User: The target is a CBM2 domain-containing protein from the Terrabacteria group.

Target sequence: MAYTATSWSNGFTGDVTITNTGGAAVNGWALAFSFPNGQQVTNSWNAAVTQSGAAVTARNAGYNGTIAAGGTVSFGFQGTHGGTNQPPTGWALNGSPCTT

Starting antibody Fv, numbered sequentially along each chain: VH: EVQLVQSGAEVKKPGASVKVSCKASGYTFTRSYIHWVRQAPGQGLEWIGGIDPQGGTTIYRRKFQGRVTMTADTSTSTVYMELSSLRSEDTAVYYCARINVNEPHYWGQGTLVTVSS VL: DVQVTQSPSSLSASVGDRVTITCRSSQSLYDGDGYNYLSWYLHKPGKAPQLLIYEVSNRASGVPDRFSGSGSGTDFTLTISSLQPEDFATYYCMQHPSDSSTFGQGTKVEIK

Structure prediction before any mutation:
């Protein structure tokens, strides 16, 4: 997966791209990750994003639920931060650790 | 404010094609799928397909596969839906919509396409 | 194609009545995570659809609290607790099955 943030003084957007490097389609993707700096998600697109403390789960929107072998899917969110906005850690797709 | 503004009404003959535009403003165009939905007279809402303007990935309802093409022009923030081999049953109001799985949702004003001999 | 079926197709009711509309999906969606994107729309002739309920039970901004949604699995319900004259319309549920989106066929609510 790839993550890009655009930050300003108290907020940010995060753009995520998931690449399926495997030989079989991924059906019904869910991506888990953790924020290190108290970031809070306030809005999202192309995914339903839920958050409990530092832990975040982004779930597919249905219409983008399949990632073909070698294919990609993108989603994003807007959030707040308190001045430090390091990237999330602990990325896992459907419970399996991801490479970044 | 988010707006989706569609092109005007079209009258077409059977066998022709129609291309409806949907210009988006008030948000980052490449971040949301644009969906197309139609309603024929006396019928319910029918989803046609959607496009991710980031990279142009499309998904079409199986019924329309082979007759529909959706494209996006990021330089003008405009999505197009082209429906070919028109039949009288394709007469409908066509909507573009930005549909998130949570709030908010936005719809274009609709475009009447009439297919008559 | 995944089918989403509403019941009833139409109904007539008086102002103040409790109205219940059901929506049934031919497949349970996102079973592994239990998450559901079912939404309800109000649609009046000549206007774009208006979102009422998202994610099964969350009322959209500006929607009166007489509207509520519930359900799980394949069966979902929109309830109007006390029907008002402005509530005559056609109501649609919408789901996002795998690699598609689908509306129910609609329920026309007529006020006596």
């Amino acid at each position: 997966m790839a993550y890009t943030a655009t930050s300003w003084s108290n907020g940010f957007t995060g753009d995520v791209t998931i690449t399926n490097t495997g030989g079989a389609a991924v059906n019904g993707w869910a991506l888990a990750f953790s924020f290190p700096n108290g970031q809070q998600v306030t809005n999202s697109w192309n995914a339903a994003v839920t958050q409990s403390g530092a832990a975040v789960t982004a779930r597919n929107a249905g219409y983008n639920g399949t990632i073909a072998a070698g294919g990609t899917v993108s989603f994003g969110f807007q959030g707040t931060h308190g001045g430090t906005n390091q990237p999330p850690t602990g990325w896992a797709l459907n419970g399996s650790p991801c490479t970044t | 404010e988010v707006q989706l503004v569609q092109s005007g009404a079209e009258v077409k003959k059977p066998g022709a094609s129609v291309k409806v535009s949907c210009k988006a403003s008030g948000y980052t165009f490449t971040r949301s799928y644009i969906h197309w939905v139609r309603q024929a007279p006396g019928q319910g809402l029918e989803w046609i397909g959607g496009i991710d303007p980031q990279g142009g990935t499309t998904i079409y309802r199986r019924k329309f596969q082979g007759r529909v093409t959706m494209t996006a022009d990021t330089s003008t923030s405009t999505v197009y839906m082209e429906l070919s081999s028109l039949r009288s049953e394709d007469t409908a109001v066509y909507y573009c919509a930005r549909i998130n799985v949570n709030e908010p949702h936005y719809w274009g004003q609709g475009t009447l396409v009439t297919v008559s001999s | 194609d995944v089918q989403v079926t509403q019941s009833p197709s139409s109904l007539s009711a008086s102002v103040g009545d409790r109205v219940t509309i059901t929506c049934r999906s031919s497949q349970s969606l996102y079973d592994g995570d239990g998450y559901n994107y079912l939404s309800w729309y109000l649609h009046k002739p000549g206007k774009a659809p208006q979102l009422l309920i998202y994610e099964v039970s969350n009322r959209a901004s500006g929607v009166p609290d007489r509207f509520s949604g519930s359900g799980s699995g394949t069966d979902f319900t929109l309830t109007i607790s006390s029907l008002q004259p402005e509530d005559f319309a056609t109501y649609y549920c919408m789901q996002h099955p795998s690699d598609s989106s689908t509306f129910g066929q609609g329920t026309k609510v007529e006020i006596k």

None of these binders has been made or tested; all structures and binding effects are predictions.

Is the candidate with heavy-chain G55L and V101P a poorer binder than the start?

Model: No, it is predicted to bind better and becomes the incumbent, the base for further mutations. Heavy-chain Leu55 reaches target Val73 and Ser74, where glycine has no lasting contact. Heavy-chain Pro101 keeps valine's packing against target Ala48 and Ala61 and adds Ala47. Either gain in nonpolar contact could be responsible.

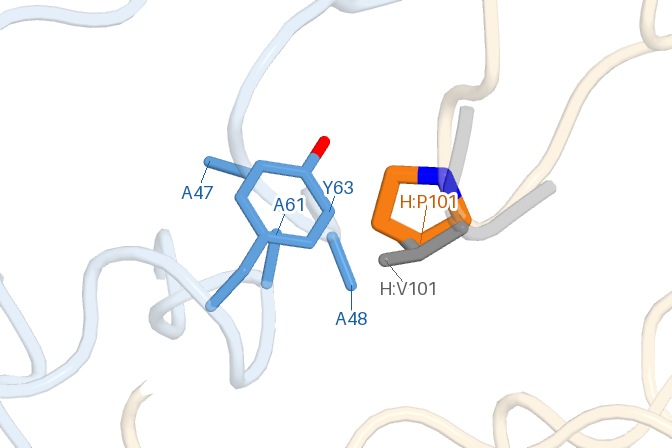
Heavy-chain V101P, old side chain gray and new orange, with target Ala47, Ala48, Ala61 and Tyr63 in blue. The close-ups each come from a single predicted structure, whose polar contacts are dashed; the discussion ignores those that don't recur across predictions.

User: Up, down or flat: binding after heavy-chain Q54K?

Model: Flat, as predicted, so the incumbent stays. Glutamine grazes target Thr17 and Ser74, whereas lysine forms a salt bridge with Asp15. Contacts lost at target Thr13 and Trp45 may offset it.

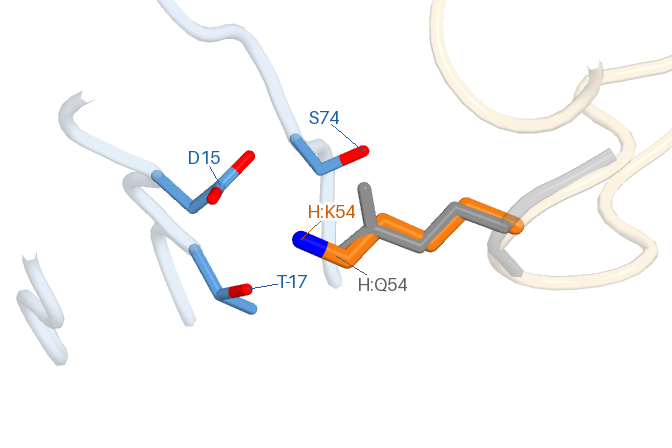
Heavy-chain Q54K with target Asp15, Thr17 and Ser74.

User: Does binding survive heavy-chain S32Y and Q54K with light-chain P97R?

Model: Yes, predicted binding improves greatly, and all three carry forward. Heavy-chain Tyr32 lies against target Trp45, which serine only brushes. The new lysine and arginine hardly reach the target, so aromatic packing is the likeliest cause, though it is not isolated.

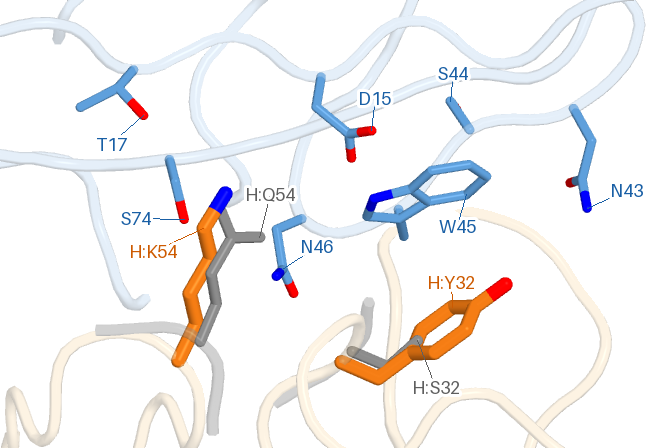
Heavy-chain S32Y and Q54K with target residues including Thr17, Trp45 and Ser74.

User: Is heavy-chain R31G with light-chain D33F and Y35R a gain or a loss?

Model: A large predicted loss. In the incumbent, heavy-chain Arg31 rests on target Trp45, while light-chain Asp33 and Tyr35 hold target Arg59. Removing an acid and adding a positive charge there could repel that arginine, but this candidate cannot be placed reliably, so its contacts are unknown.

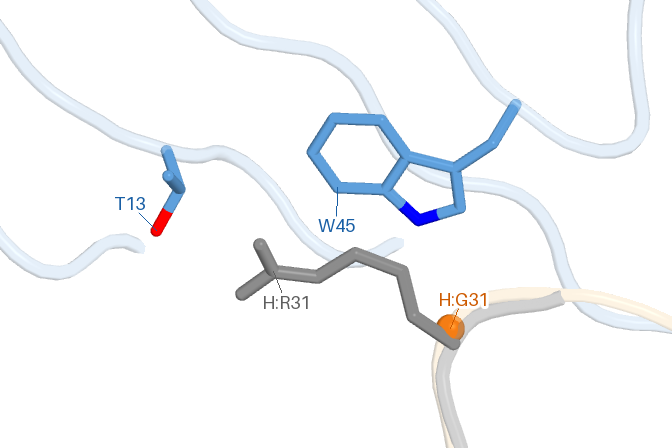
Heavy-chain R31G with target Thr13 and Trp45.

User: Do heavy-chain Y32M and P101I with light-chain Y35T make a poorer binder?

Model: Yes, far poorer in the prediction. Light-chain Thr35 gives up tyrosine's packing against target Ala48 and Arg59, and heavy-chain Tyr33 loses a backbone hydrogen bond to target Asn46. Both heavy-chain replacements keep their partners, though they may fit them less well.

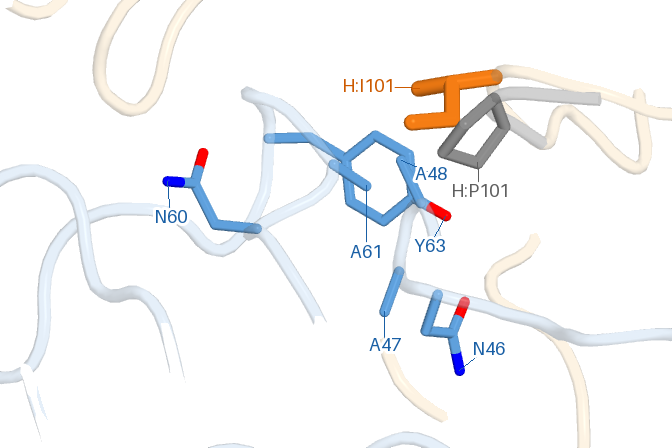
Heavy-chain P101I with target residues including Ala47, Ala48 and Ala61.

User: Up, down or flat after heavy-chain I99T and P101N with light-chain H96L?

Model: Predicted binding is flat, and none is kept. Heavy-chain Asn101 trades the target's alanine patch for Ser44 and Asn46. Heavy-chain Thr99 loses a backbone hydrogen bond to target Tyr63, while light-chain Leu96 packs against that ring instead of bonding to target Ala61. The exchanges appear to cancel.

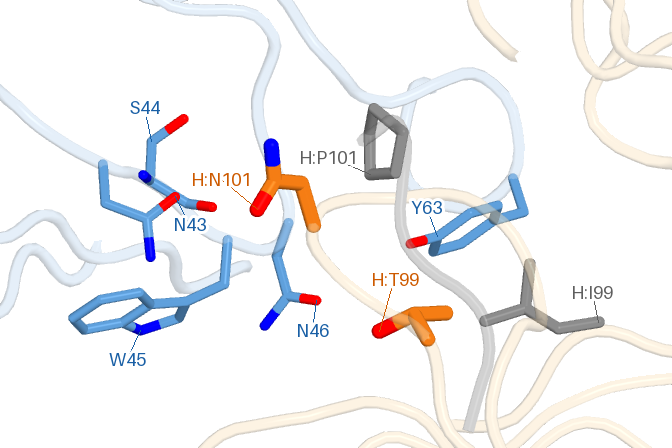
Heavy-chain P101N and I99T near target Ser44, Asn46 and Tyr63, with the old binder overlaid on the new pose.

User: Does binding survive heavy-chain N100D intact?

Model: Yes, it is predicted to improve, giving a new incumbent. Aspartate keeps asparagine's contacts with target Trp45 and Asn46 but releases Ser44. Heavy-chain Asn102 now hydrogen-bonds to that serine's backbone and side chain, so the benefit may be indirect.

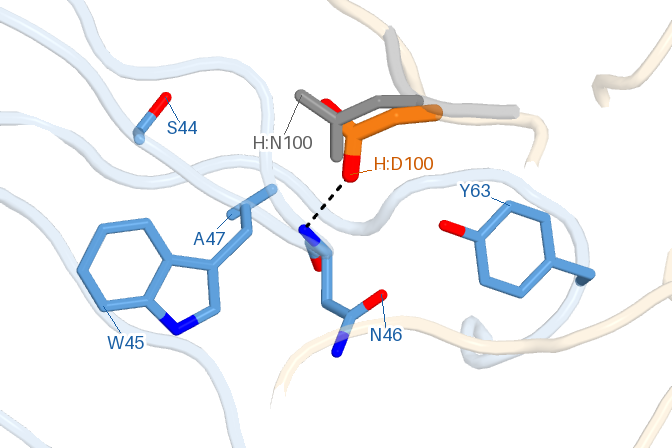
Heavy-chain N100D with target residues including Ser44, Trp45 and Asn46.

User: Is light-chain Y37L a gain or a loss?

Model: A predicted loss. Leucine still meets target Ala61 but lacks the hydroxyl that bonds to the backbone of Asn60. Heavy-chain Pro101 also leaves target Ala47 and Ala48, suggesting that the tyrosine helps seat the neighboring loop.

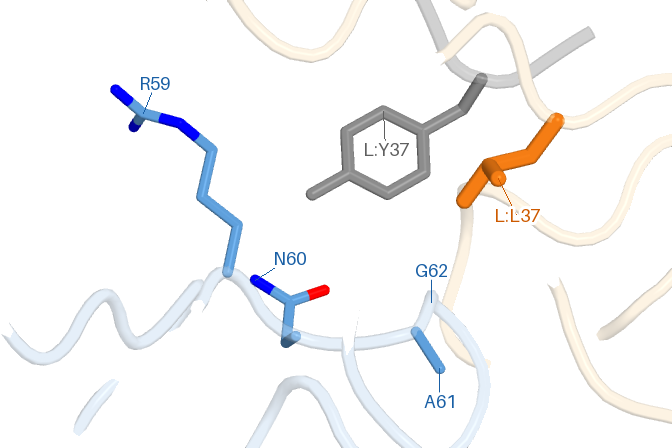
Light-chain Y37L with target Arg59 through Gly62.

User: Is the candidate with heavy-chain K54E and light-chain D99G a poorer binder?

Model: Yes, it is predicted to be much poorer. Light-chain Gly99 gains a backbone bond with target Gly62 but loses aspartate's hydrogen bond to Thr66. Heavy-chain Glu54 loses lysine's faint contacts and might be repelled by target Asp15. Either mutation could dominate.

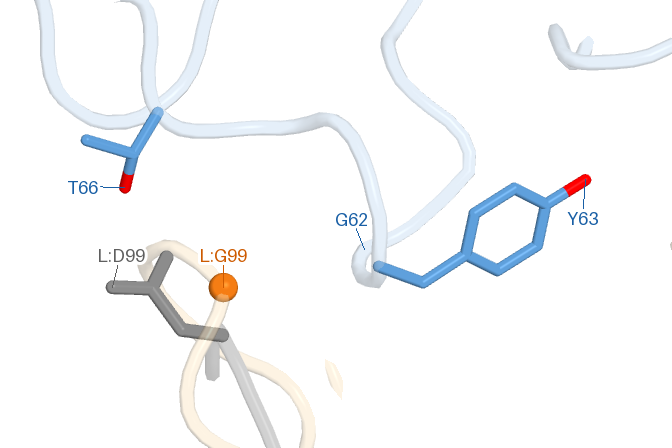
Light-chain D99G with target Gly62, Tyr63 and Thr66.

User: Up, down or flat after heavy-chain R31W and light-chain H96F?

Model: Flat by computation, so the incumbent stands. Heavy-chain Trp31 keeps arginine's contacts with target Trp45 and Asn46 and adds Thr13. Light-chain Phe96 cannot make histidine's hydrogen bond to target Ala61, perhaps canceling that gain.

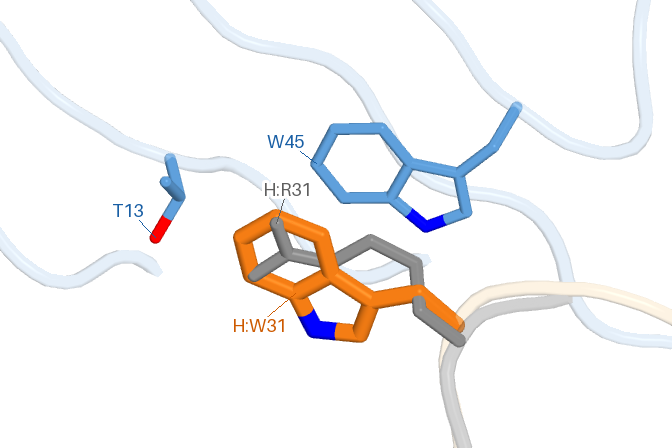
Heavy-chain R31W with target Thr13 and Trp45.

User: Does binding survive heavy-chain N102S and light-chain R97Q intact?

Model: No, it is predicted to weaken. The shorter heavy-chain Ser102 loses asparagine's hydrogen bonds to target Ser44. That seems the likelier cause, since light-chain position 97 only skims target Gly62 either way.

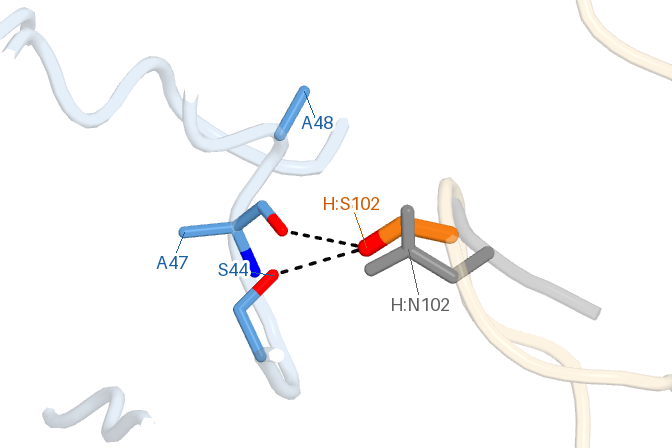
Heavy-chain N102S with target Ser44, Ala47 and Ala48.

User: Is light-chain S101I a gain or a loss?

Model: A predicted gain, and it joins the incumbent. Serine has no stable partner, whereas isoleucine puts a nonpolar surface against target Tyr63. New hydrogen bonds from light-chain Asp99 to target Gly62 and Gly65 may also help.

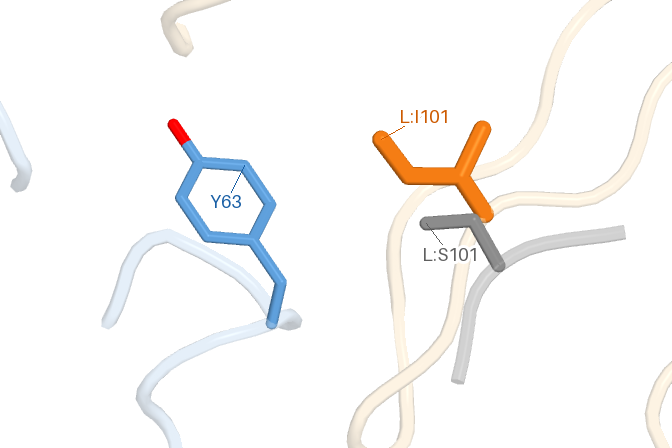
Light-chain S101I with target Tyr63.

User: Do heavy-chain Y33E and light-chain D33E make a poorer binder?

Model: Yes, poorer as modeled. Heavy-chain Glu33 still touches target Tyr63 but loses the ring's packing against Asn46 and Asn64. Light-chain Glu33 keeps its charge, yet its salt bridge with target Arg59 gives way to a backbone hydrogen bond. Both changes may contribute.

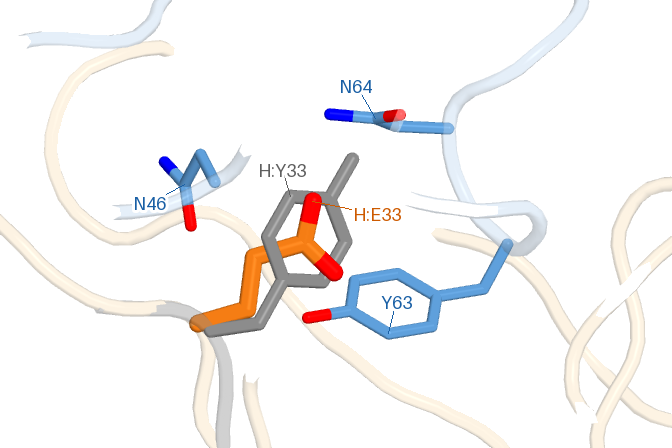
Heavy-chain Y33E with target Asn46, Tyr63 and Asn64.

User: Up, down or flat after heavy-chain R31Y and Y33F?

Model: Flat in the prediction, so neither is kept. Heavy-chain Tyr31 reproduces arginine's contacts with target Trp45 and Asn46, and heavy-chain Phe33 still covers target Tyr63 and Asn64. The lost charge and hydroxyl seem dispensable.

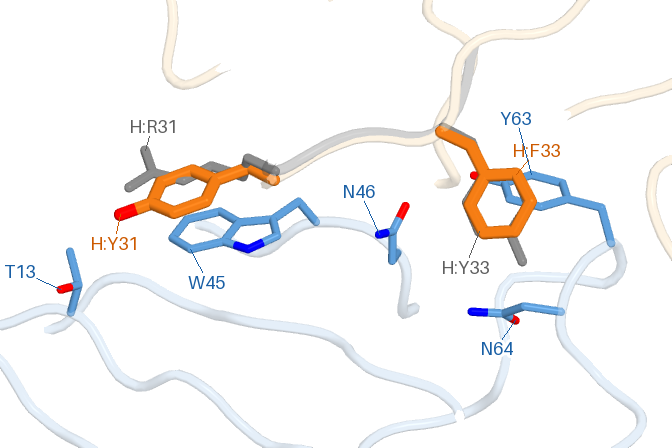
Heavy-chain R31Y and Y33F with target residues including Trp45, Asn46 and Tyr63.

User: Does binding survive heavy-chain Y32F and H35I with light-chain G32Q?

Model: No, predicted binding weakens sharply. Heavy-chain Phe32 stays on target Trp45, but heavy-chain Ile35 loses histidine's contact with target Tyr63. Light-chain Gln32 loses the backbone hydrogen bond to target Arg59, possibly because that loop shape needs glycine. These effects cannot be separated.

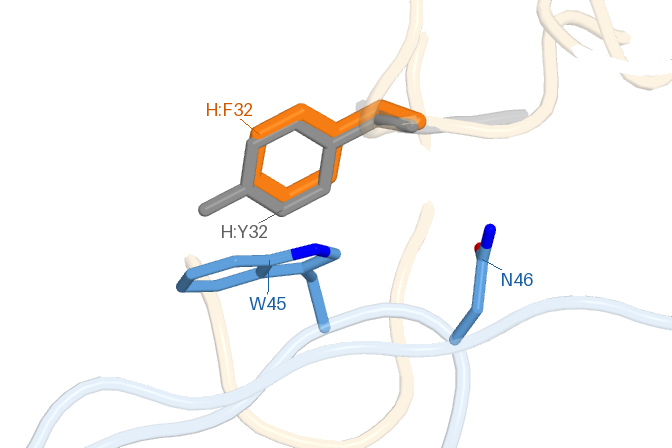
Heavy-chain Y32F with target Trp45 and Asn46.

User: Is heavy-chain P101L a gain or a loss?

Model: A predicted loss. Leucine covers the same target alanines, but heavy-chain Asn102 loses its hydrogen bonds to target Ser44, and light-chain Asp31 its salt bridge with target Arg59. Proline's rigidity may help hold this particular arrangement.

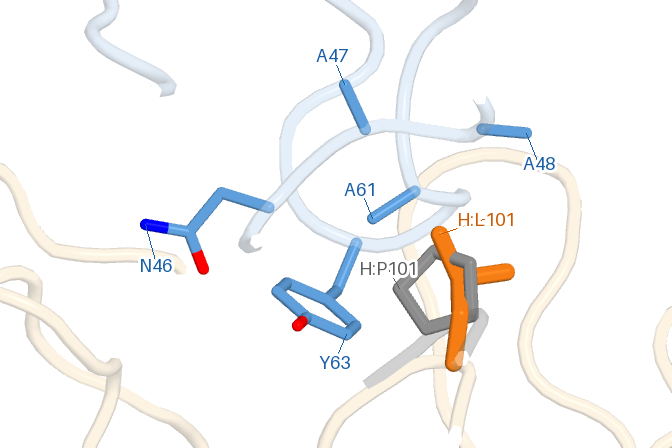
Heavy-chain P101L with target residues including Ala47, Ala48 and Ala61.

User: Is the light-chain H96D candidate a poorer binder than the incumbent?

Model: Yes, it is predicted to be poorer. Aspartate swaps histidine's hydrogen bond to target Ala61 for contacts with Gly62, and light-chain Ile101 comes off target Tyr63. Since leucine and phenylalanine are tolerated here in combinations, the charge may be the problem.

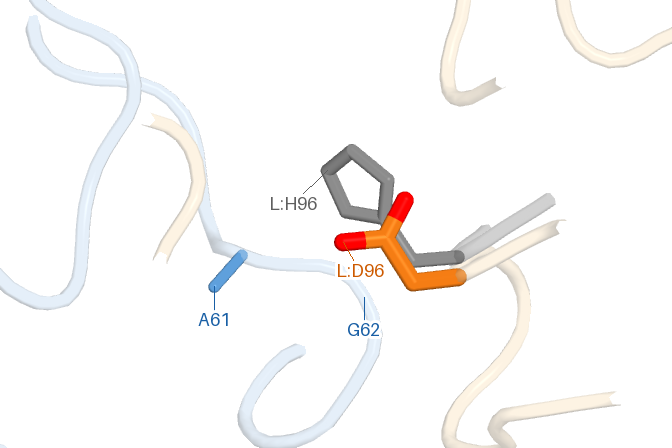
Light-chain H96D with target Ala61 and Gly62.

User: Which candidate is best overall?

Model: The incumbent, with heavy-chain S32Y, Q54K, G55L, N100D and V101P plus light-chain P97R and S101I. It is predicted to bind far better than the start.

Its sequence: VH: EVQLVQSGAEVKKPGASVKVSCKASGYTFTRYYIHWVRQAPGQGLEWIGGIDPKLGTTIYRRKFQGRVTMTADTSTSTVYMELSSLRSEDTAVYYCARIDPNEPHYWGQGTLVTVSS VL: DVQVTQSPSSLSASVGDRVTITCRSSQSLYDGDGYNYLSWYLHKPGKAPQLLIYEVSNRASGVPDRFSGSGSGTDFTLTISSLQPEDFATYYCMQHRSDSITFGQGTKVEIK

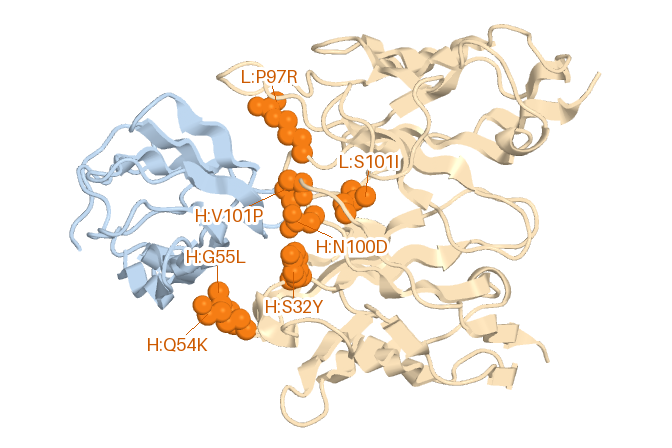
The final complex, target pale blue and binder pale orange, with side chains that differ from the start as orange spheres.

User: What does this target want from a binder?

Model: The predictions favor packing around two target rings. Target Trp45 suits an aromatic at heavy-chain 32 and a large side chain at 31. Target Tyr63 suits an aromatic at heavy-chain 33, heavy-chain His35 and light-chain Ile101. Heavy-chain Pro101 fits the target's alanine patch, and heavy-chain Leu55 covers the strand around target Val73.

The favored polar contacts come from heavy-chain Asp100 and Asn102 at target Asn46 and Ser44, light-chain Tyr37 at target Asn60, and light-chain Asp99 at target Thr66. Light-chain Asp31, Gly32 and Asp33 hold target Arg59, with light-chain Tyr35 on target Ala48.

The predictions argue against leucine at heavy-chain 101 or light-chain 37, and aspartate at light-chain 96. Less certainly, because those mutations come in groups, they also disfavor stripping interface rings, shortening hydrogen-bonding side chains and disturbing the acidic loop at target Arg59.